Side chain by side chain: a minibinder for ribosomal RNA large subunit methyltransferase H

The starting design was a helical minibinder of 67 residues, modelled with its first two helices lying against ribosomal RNA large subunit methyltransferase H from Magnetococcales. Every structure here was computed, and every effect on binding was judged from a predicted interface, with nothing measured.

Target sequence: MSRFRILSVGRGMPKHEKGLFDDYAGRMKRYGGLELVEIAEGQRTGKESPATRSKAIADEGERILEKMDKRLWMALDRGGKLLDSETLAAQLLRWQEAGDRDVGLIIGGPDGLHERVLQGVAFKLAFGPMTFPHMLVRVMLAEQLYRAMTLQHGVPYHR

Starting binder sequence: DERQEFLRALFEKFLPKFKDAIRNSPEDEEFRQGAITFIGFFQRLVRPDAEFDARADQTAEEIRRLR

Co-folded model of the target and the binder:
């Protein structure tokens, strides 16, 4: 059972993003492991509208809630707190010391996360207000988790 | 190698977008910090590469001064 679990909307990473993600996931094995669970996007059939977008977000939310096990969950949300790597490392350590070693992270689809998913997380974090390609966001998150672990354990990685 | 070339190309593709966002909102320190964070992410993925490090350091300094 992996210490870190990412639930991410969208299936299939392009070749280079998958290689980068798998590299960091491999490095995370010594820190308890990192696994990725892909969540199918909600379908947006027909003409785009607020109603079809809301249905897609709700379908994605239901799939996410089904996969959320009993651990602390964080959501990646543009309205979340902007954390740097040292702050993330310190927060993960504080949770571990309080008995919450295993954590999960949620990455939504193109239209974000349903409110019920956001209500179910302990914390919302952000990389900033800029929009990044969502498959790259998976790599960014994996790299930030690895960086946080290297900071906690005093392992050189690049300050 | 092929992964390094991909990373360098991706960096150059997105950099103008970050500069434009800052120019459109020059007082928004979150956009500026986000761009600097993005540069650091690429530095860590591409390293070791002295030419890219110099490119990234120069770009980060340019971002800090952009008004």
């Amino acid at each position: 059972m992996s210490r870190f679990r990412i639930l991410s909307v969208g299936r299939g990473m392009p070749k280079h993003e998958k290689g980068l993600f798998d590299d960091y996931a491999g490095r995370m094995k010594r820190y308890g492991g990192l696994e990725l669970v892909e969540i199918a996007e909600g379908q947006r059939t027909g003409k785009e509208s607020p109603a079809t977008r809301s249905k897609a977000i709700a379908d994605e939310g239901e799939r996410i809630l089904e996969k959320m096990d009993k651990r602390l969950w964080m959501a990646l949300d543009r309205g979340g707190k902007l954390l740097d790597s040292e702050t993330l490392a310190a927060q993960l350590l504080r949770w571990q010391e309080a008995g919450d070693r295993d954590v999960g992270l949620i990455i939504g689809g193109p239209d974000g996360l349903h409110e019920r998913v956001l209500q179910g997380v302990a914390f919302k974090l952000a990389f900033g207000p800029m929009t990044f390609p969502h498959m790259l966001v998976r790599v960014m998150l994996a790299e930030q988790l690895y960086r946080a672990m290297t900071l906690q354990h005093g392992v050189p990685y690049h300050r | 190698d092929e992964r390094q070339e991909f990373l360098r190309a991706l960096f150059e593709k997105f950099l103008p977008k970050f500069k434009d966002a800052i120019r459109n909102s020059p007082e928004d320190e979150e956009f500026r910090q986000g761009a600097i964070t993005f540069i650091g992410f690429f530095q860590r993925l591409v390293r070791p590469d002295a030419e890219f490090d110099a490119r990234a350091d120069q770009t980060a300094e340019e971002i800090r001064r952009l008004r």

On the binder's first helix, E2 formed a salt bridge with target K15, F6 rested on target H16 and E17, and R3 and L7 met target L20. Farther along, binder L10, F14 and F18 covered a hydrophobic patch made of target M130, F132, P133 and L136.

On the second helix, binder E30, F31 and F38 lay along the target loop running from P129 to F132. Binder F41 touched target L136, V139, M140 and E143, while binder L45 reached target L20, Y24 and E143. Binder R44 formed a salt bridge with that same glutamate, though it also sat near the positive charge of target R147. Each trial began from the best design so far, called the parent sequence.

Trial 1 combined R3A and R47E, and the computed call was that binding went sharply down. In the parent sequence, R3 lay against target L20, and R47, in the loop after the second helix, against target H158. The variant could not be placed reliably, so its contacts were unknown. Alanine removes most of a long side chain and glutamate reverses a charge, and either could have been responsible.

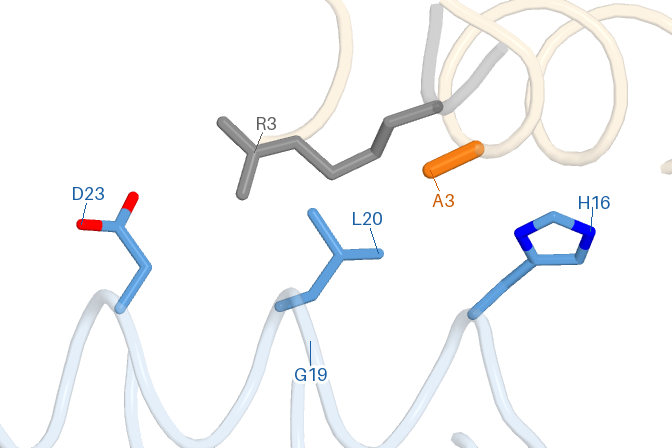
R3A near target H16, G19, L20 and D23, with the old side chain in gray, the new one in orange and target residues in blue. Dashes in these pictures mark polar contacts in a single prediction; only those that persist from model to model count as bonds in the text.

In trial 2, predicted binding by the F41Y and L45I variant trailed far behind that of the parent sequence. Both original residues packed against target helices, sharing E143, and no dependable pose emerged once they were replaced. Tyrosine may have pushed a hydroxyl into a tight site, or the earlier branching of isoleucine may have fitted poorly beside target L20 and Y24.

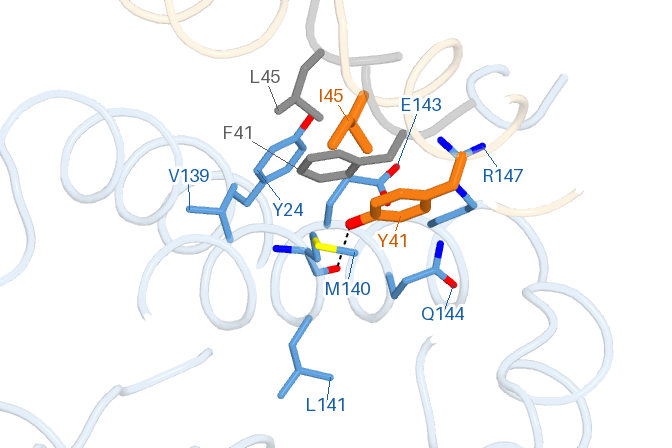
F41Y and L45I, with target residues including Y24, V139, M140 and E143.

Consider R3K with G34W in trial 3, a pair predicted to worsen binding greatly. Binder R3 had touched target L20, while G34 only grazed target F127 and M130. The variant's placement was uncertain. Lysine keeps the charge of arginine, so the likelier culprit was tryptophan, the largest side chain, standing where there had been none.

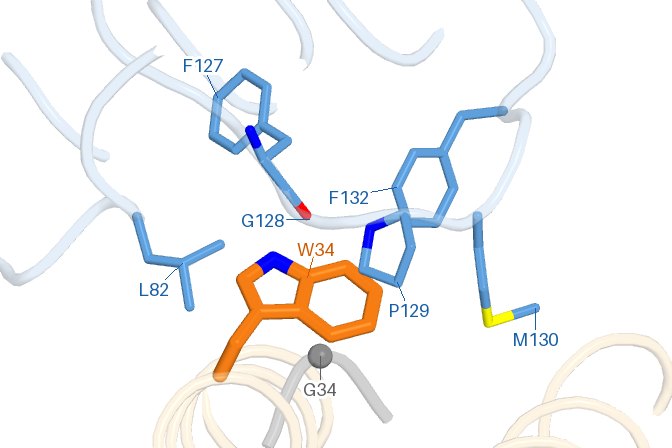
G34W beside target L82, F127, G128, P129, M130 and F132.

The modelled effect of L10I and F14L in trial 4 was detrimental. Binder L10 had rested on target L136, and binder F14 on target P133. Both replacements were still hydrophobic, which suggested that shape or reach mattered too, but there was no trustworthy pose to show how.

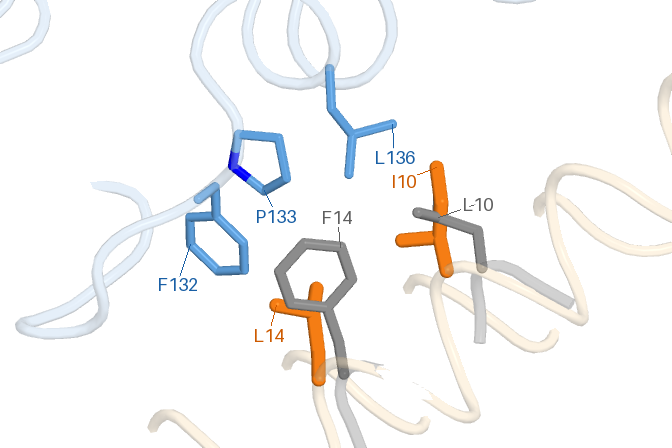
F14L and L10I facing target F132, P133 and L136.

For L7K in trial 5, the prediction was that binding fell steeply. Binder L7 had packed against target L20, and the lysine variant had no well-defined position on the target. A reasonable inference is that a charged group was unwelcome where two leucines had shielded each other from water. The starting design remained the parent sequence.

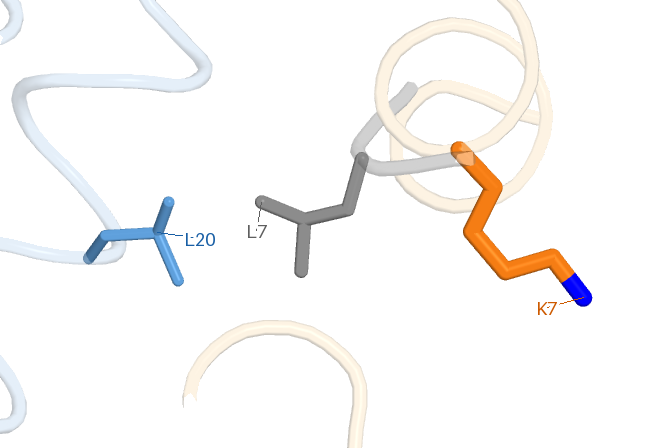
L7K next to target L20.

In trial 6, predicted binding by the T37L variant surpassed that of the parent sequence. Threonine, on the second helix, had made no consistent contact, whereas leucine reached target L83 and F127. The longer, nonpolar side chain probably covered hydrophobic surface that threonine left open. Contacts also appeared between binder A21 and target M130, binder Q33 and target L82, and binder Q43 and target R159. T37L was carried forward.

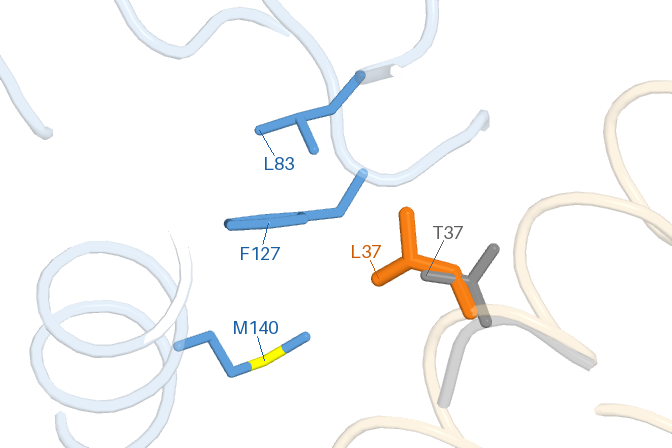
T37L with target L83, F127 and M140.

Trial 7 brought L37W with R44M, which together weakened predicted binding severely. Tryptophan kept target L83 and F127 and added M140 and Q144. Methionine kept target Y157 but lost the salt bridge to E143 and the packing on R147, and binder A21 left target M130. Losing the charge pair may have outweighed any relief from repulsion by R147, although crowding by tryptophan was also possible.

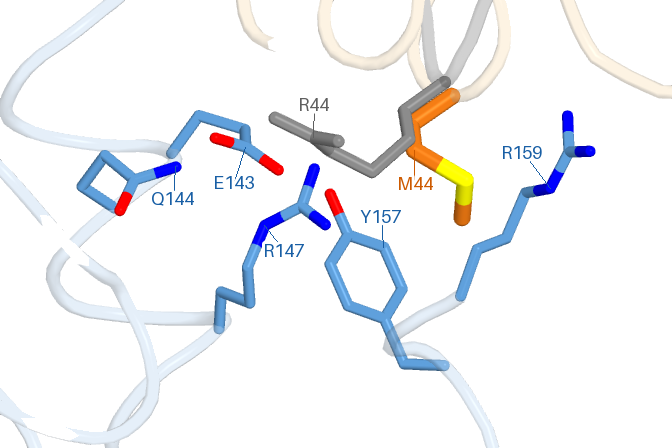
R44M among target E143, Q144, R147, Y157 and R159.

The computed effect of F41I and R47G in trial 8 was strongly favorable. Isoleucine kept target M140 and E143 but traded L136 and V139 for F127 and Q144. Nearby, binder L45 shifted from target L20 to V139, binder R44 gained a hydrogen bond to target Y24 involving the backbone, and binder F14 picked up target F132.

Position 47 made no steady contact in either this parent sequence or the variant. The compact isoleucine may therefore have let the second helix settle more snugly, though a more flexible loop with glycine could have helped. Both substitutions joined the parent sequence.

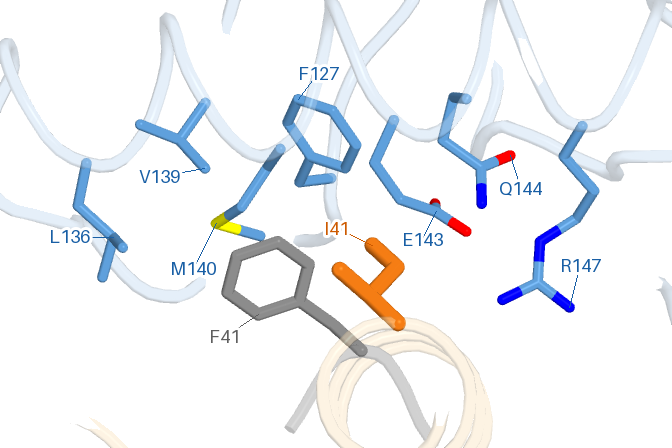
F41I with target residues including F127, M140, E143 and Q144.

The call for R3K and Q43R in trial 9 was that predicted binding stayed flat. Lysine held on to target L20 but lost G19. Arginine at position 43 packed against target R159, which glutamine had only brushed, while the salt bridge from binder D57 to R159 disappeared. Binder F6 also gained target L20. The gains and losses may have cancelled, and neither substitution was kept.

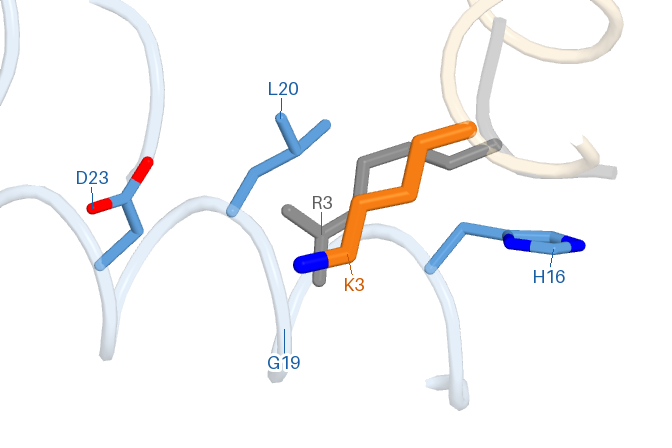
R3K near target H16, G19, L20 and D23.

In trial 10, modelled binding by the L15I variant resembled that of the parent sequence. Neither side chain at this first-helix position engaged the target consistently, which fitted the neutral result, although binder F14 gained a contact with target M130. The leucine stayed.

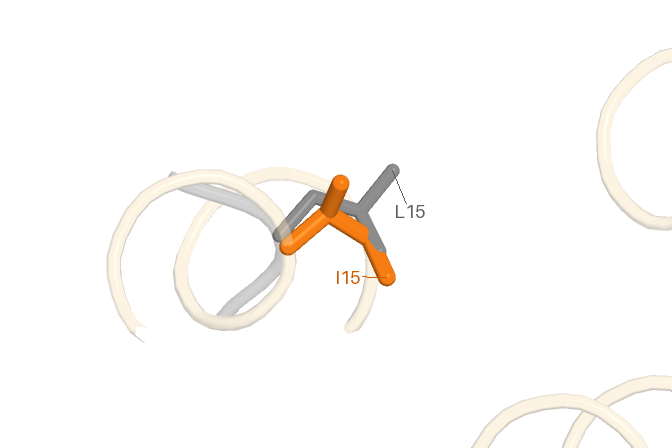
L15I, with no target residue close enough to be drawn.

Take F31K with L37F, the pair in trial 11, which lowered predicted binding. Binder F31 had covered target P129 and M130, and lysine retained only P129. Phenylalanine at position 37 kept target L83 and F127 and added Q144, but binder E30, Q33 and I41 lost target P129, L82 and E143, respectively. Poorer cover of the methionine, or a ring nudging the helix aside, could explain the decline.

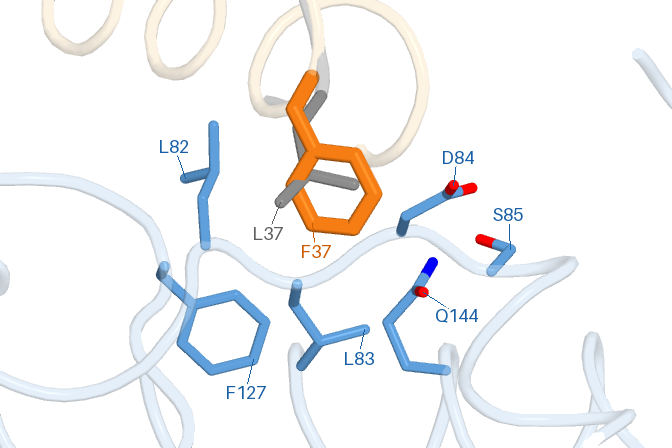
L37F with target residues including L82, L83, F127 and Q144.

The effect of F6V on predicted binding in trial 12 was highly detrimental. The phenyl ring had spanned target H16 and E17, while valine reached only H16. Binder E2 also lost its salt bridge to target K15, and binder R3 its contact with target G19. The broad ring seemed to help seat this end of the first helix.

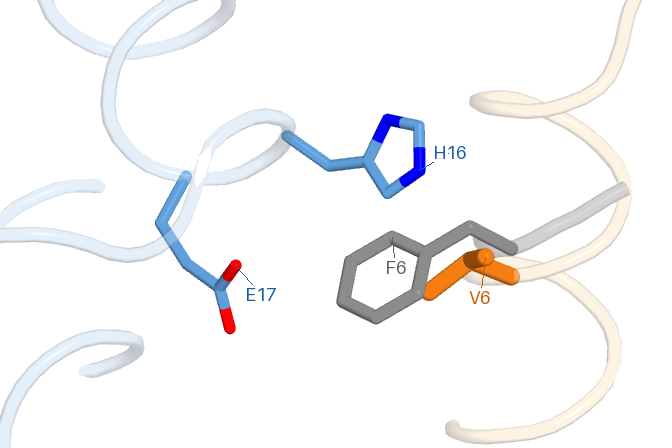
F6V beside target H16 and E17.

For G34M in trial 13, the computed verdict was that binding dropped a long way. Glycine had made only glancing contact with target L82 and F127, whereas methionine pressed on F127, G128 and P129. Meanwhile, binder I41 lost target E143 and binder R3 lost target G19. The added side chain probably acted as a wedge where the second helix passed close to the target loop, a reading that also suited the earlier tryptophan variant.

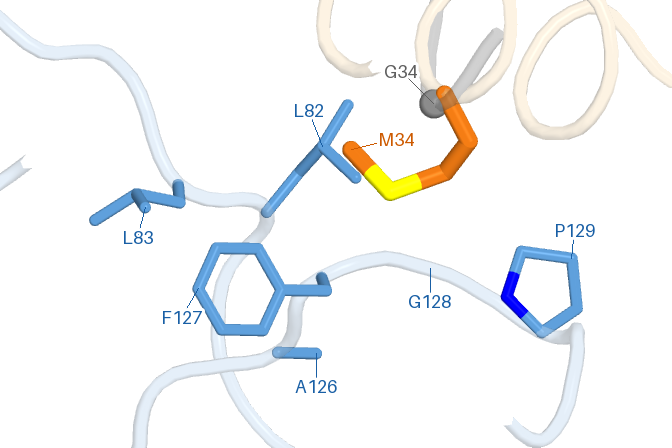
G34M with target residues including L82, F127, G128 and P129.

In trial 14, predicted binding by the F6Y and F31Y variant was much like that of the parent sequence. Binder Y6 kept target H16 and E17 and added a hydrogen bond to E17, and binder Y31 kept target P129 and M130. Binder R3 slipped off target G19. Keeping the rings apparently preserved the packing, and the hydrogen bond may have done little more than replace one to water. Neither tyrosine was adopted.

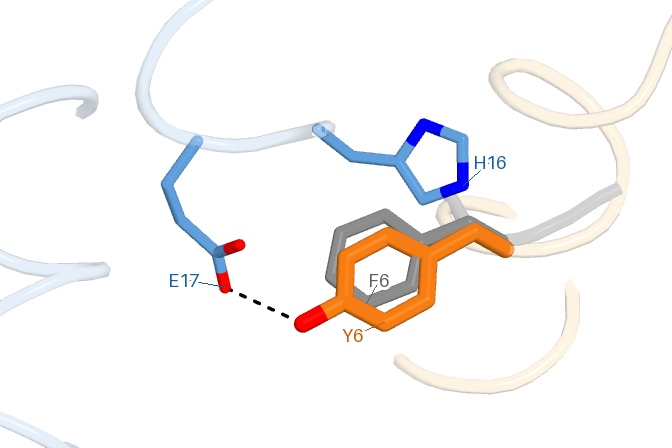
F6Y beside target H16 and E17.

Consider F6A with G34S in trial 15, a combination expected to worsen binding. Like valine, alanine touched only target H16, and the salt bridge between binder E2 and target K15 vanished again. Serine hydrogen-bonded to the backbone of target F127, which glycine had merely skimmed. The setback was smaller than with F6V, but the pairing left open whether serine compensated or alanine was simply less disruptive.

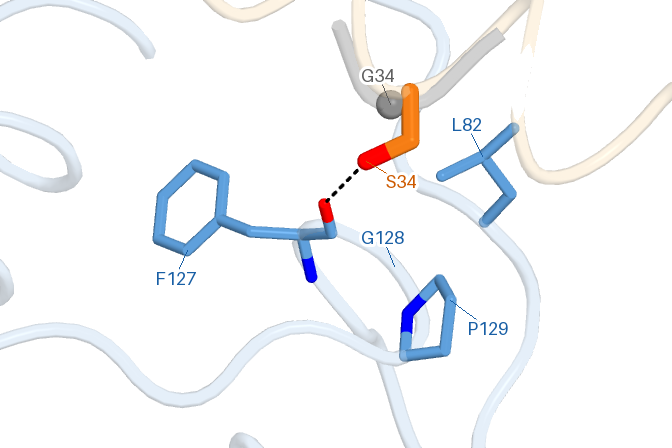
G34S near target L82, F127, G128 and P129.

The predicted effect of F14W and I41L in trial 16 was strongly detrimental. Tryptophan extended its reach from target F132 and P133 to include M130 and T131. Leucine kept target M140 and E143 but gave up F127 and Q144, while binder L37 lost target L83 and binder R3 lost target G19. The larger ring may have displaced the binder, or leucine may have branched in the wrong place for this site. The parent sequence was unchanged.

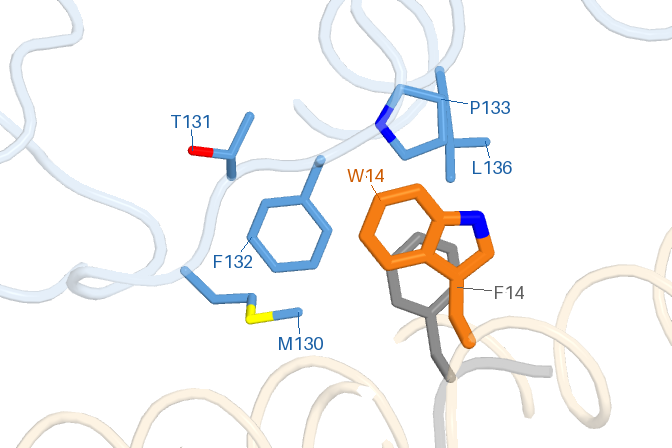
F14W against target M130, T131, F132, P133 and L136.

For D28A and F42L in trial 17, the call was that predicted binding went up. Position 28, early in the second helix, had no lasting target contact before or after, and leucine at position 42 gave up the contact phenylalanine had made with target L136. These local contacts did not explain the gain.

Elsewhere, binder F6 gained target L20, binder F38 gained target M140, and binder F14 moved from target P133 to M130, while binder R3 and Q33 lost target G19 and L82. A small repacking of the helices was plausible, as was a benefit from alanine's preference for helices. Both substitutions were kept.

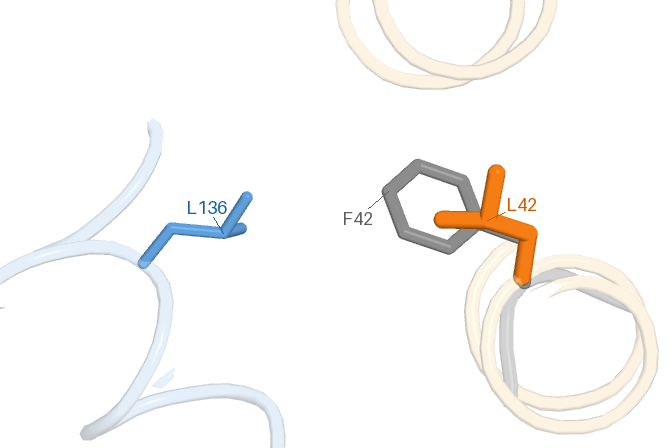
F42L near target L136.

The best design overall carried D28A, T37L, F41I, F42L and R47G. It ranked far above the start in predicted binding, and its interface was modelled with confidence.

Final binder sequence: DERQEFLRALFEKFLPKFKDAIRNSPEAEEFRQGAILFIGILQRLVGPDAEFDARADQTAEEIRRLR

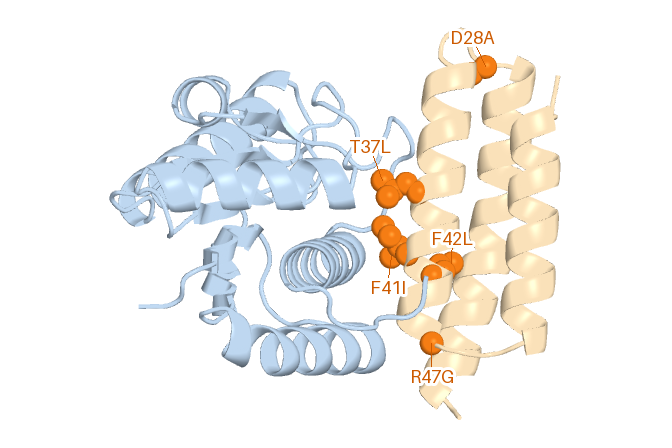
The whole final complex, with the target in pale blue, the binder in pale orange and the side chains that differ from the start as orange spheres.

On the binder's first helix, the predictions favored an aromatic ring at position 6 against target H16 and E17, with tyrosine apparently tolerated, and leucine over lysine at position 7 against target L20. Binder L10, F14, F18, F31 and F38 covered the hydrophobic surface around target P129, M130, F132 and L136, though none was varied alone. Salt bridges bordered this packing, joining binder E2 to target K15, binder R3 to target D23, binder R44 to target E143, and binder D53 and D57 to target R159.

On the second helix, the predictions favored modest size: glycine at position 34 beside the target loop, leucine at 37 against target L83 and F127, and, on the evidence of paired substitutions, isoleucine at 41 against target F127, M140, E143 and Q144. They argued against a small side chain at 6, a lysine at 7 and bulk at 34, and less directly against large rings at 37 or removing the charge at 44. Several bulkier side chains touched more of the target in designs that ranked lower, so the preferred fit appeared to be one that filled each site while leaving its neighbors in place.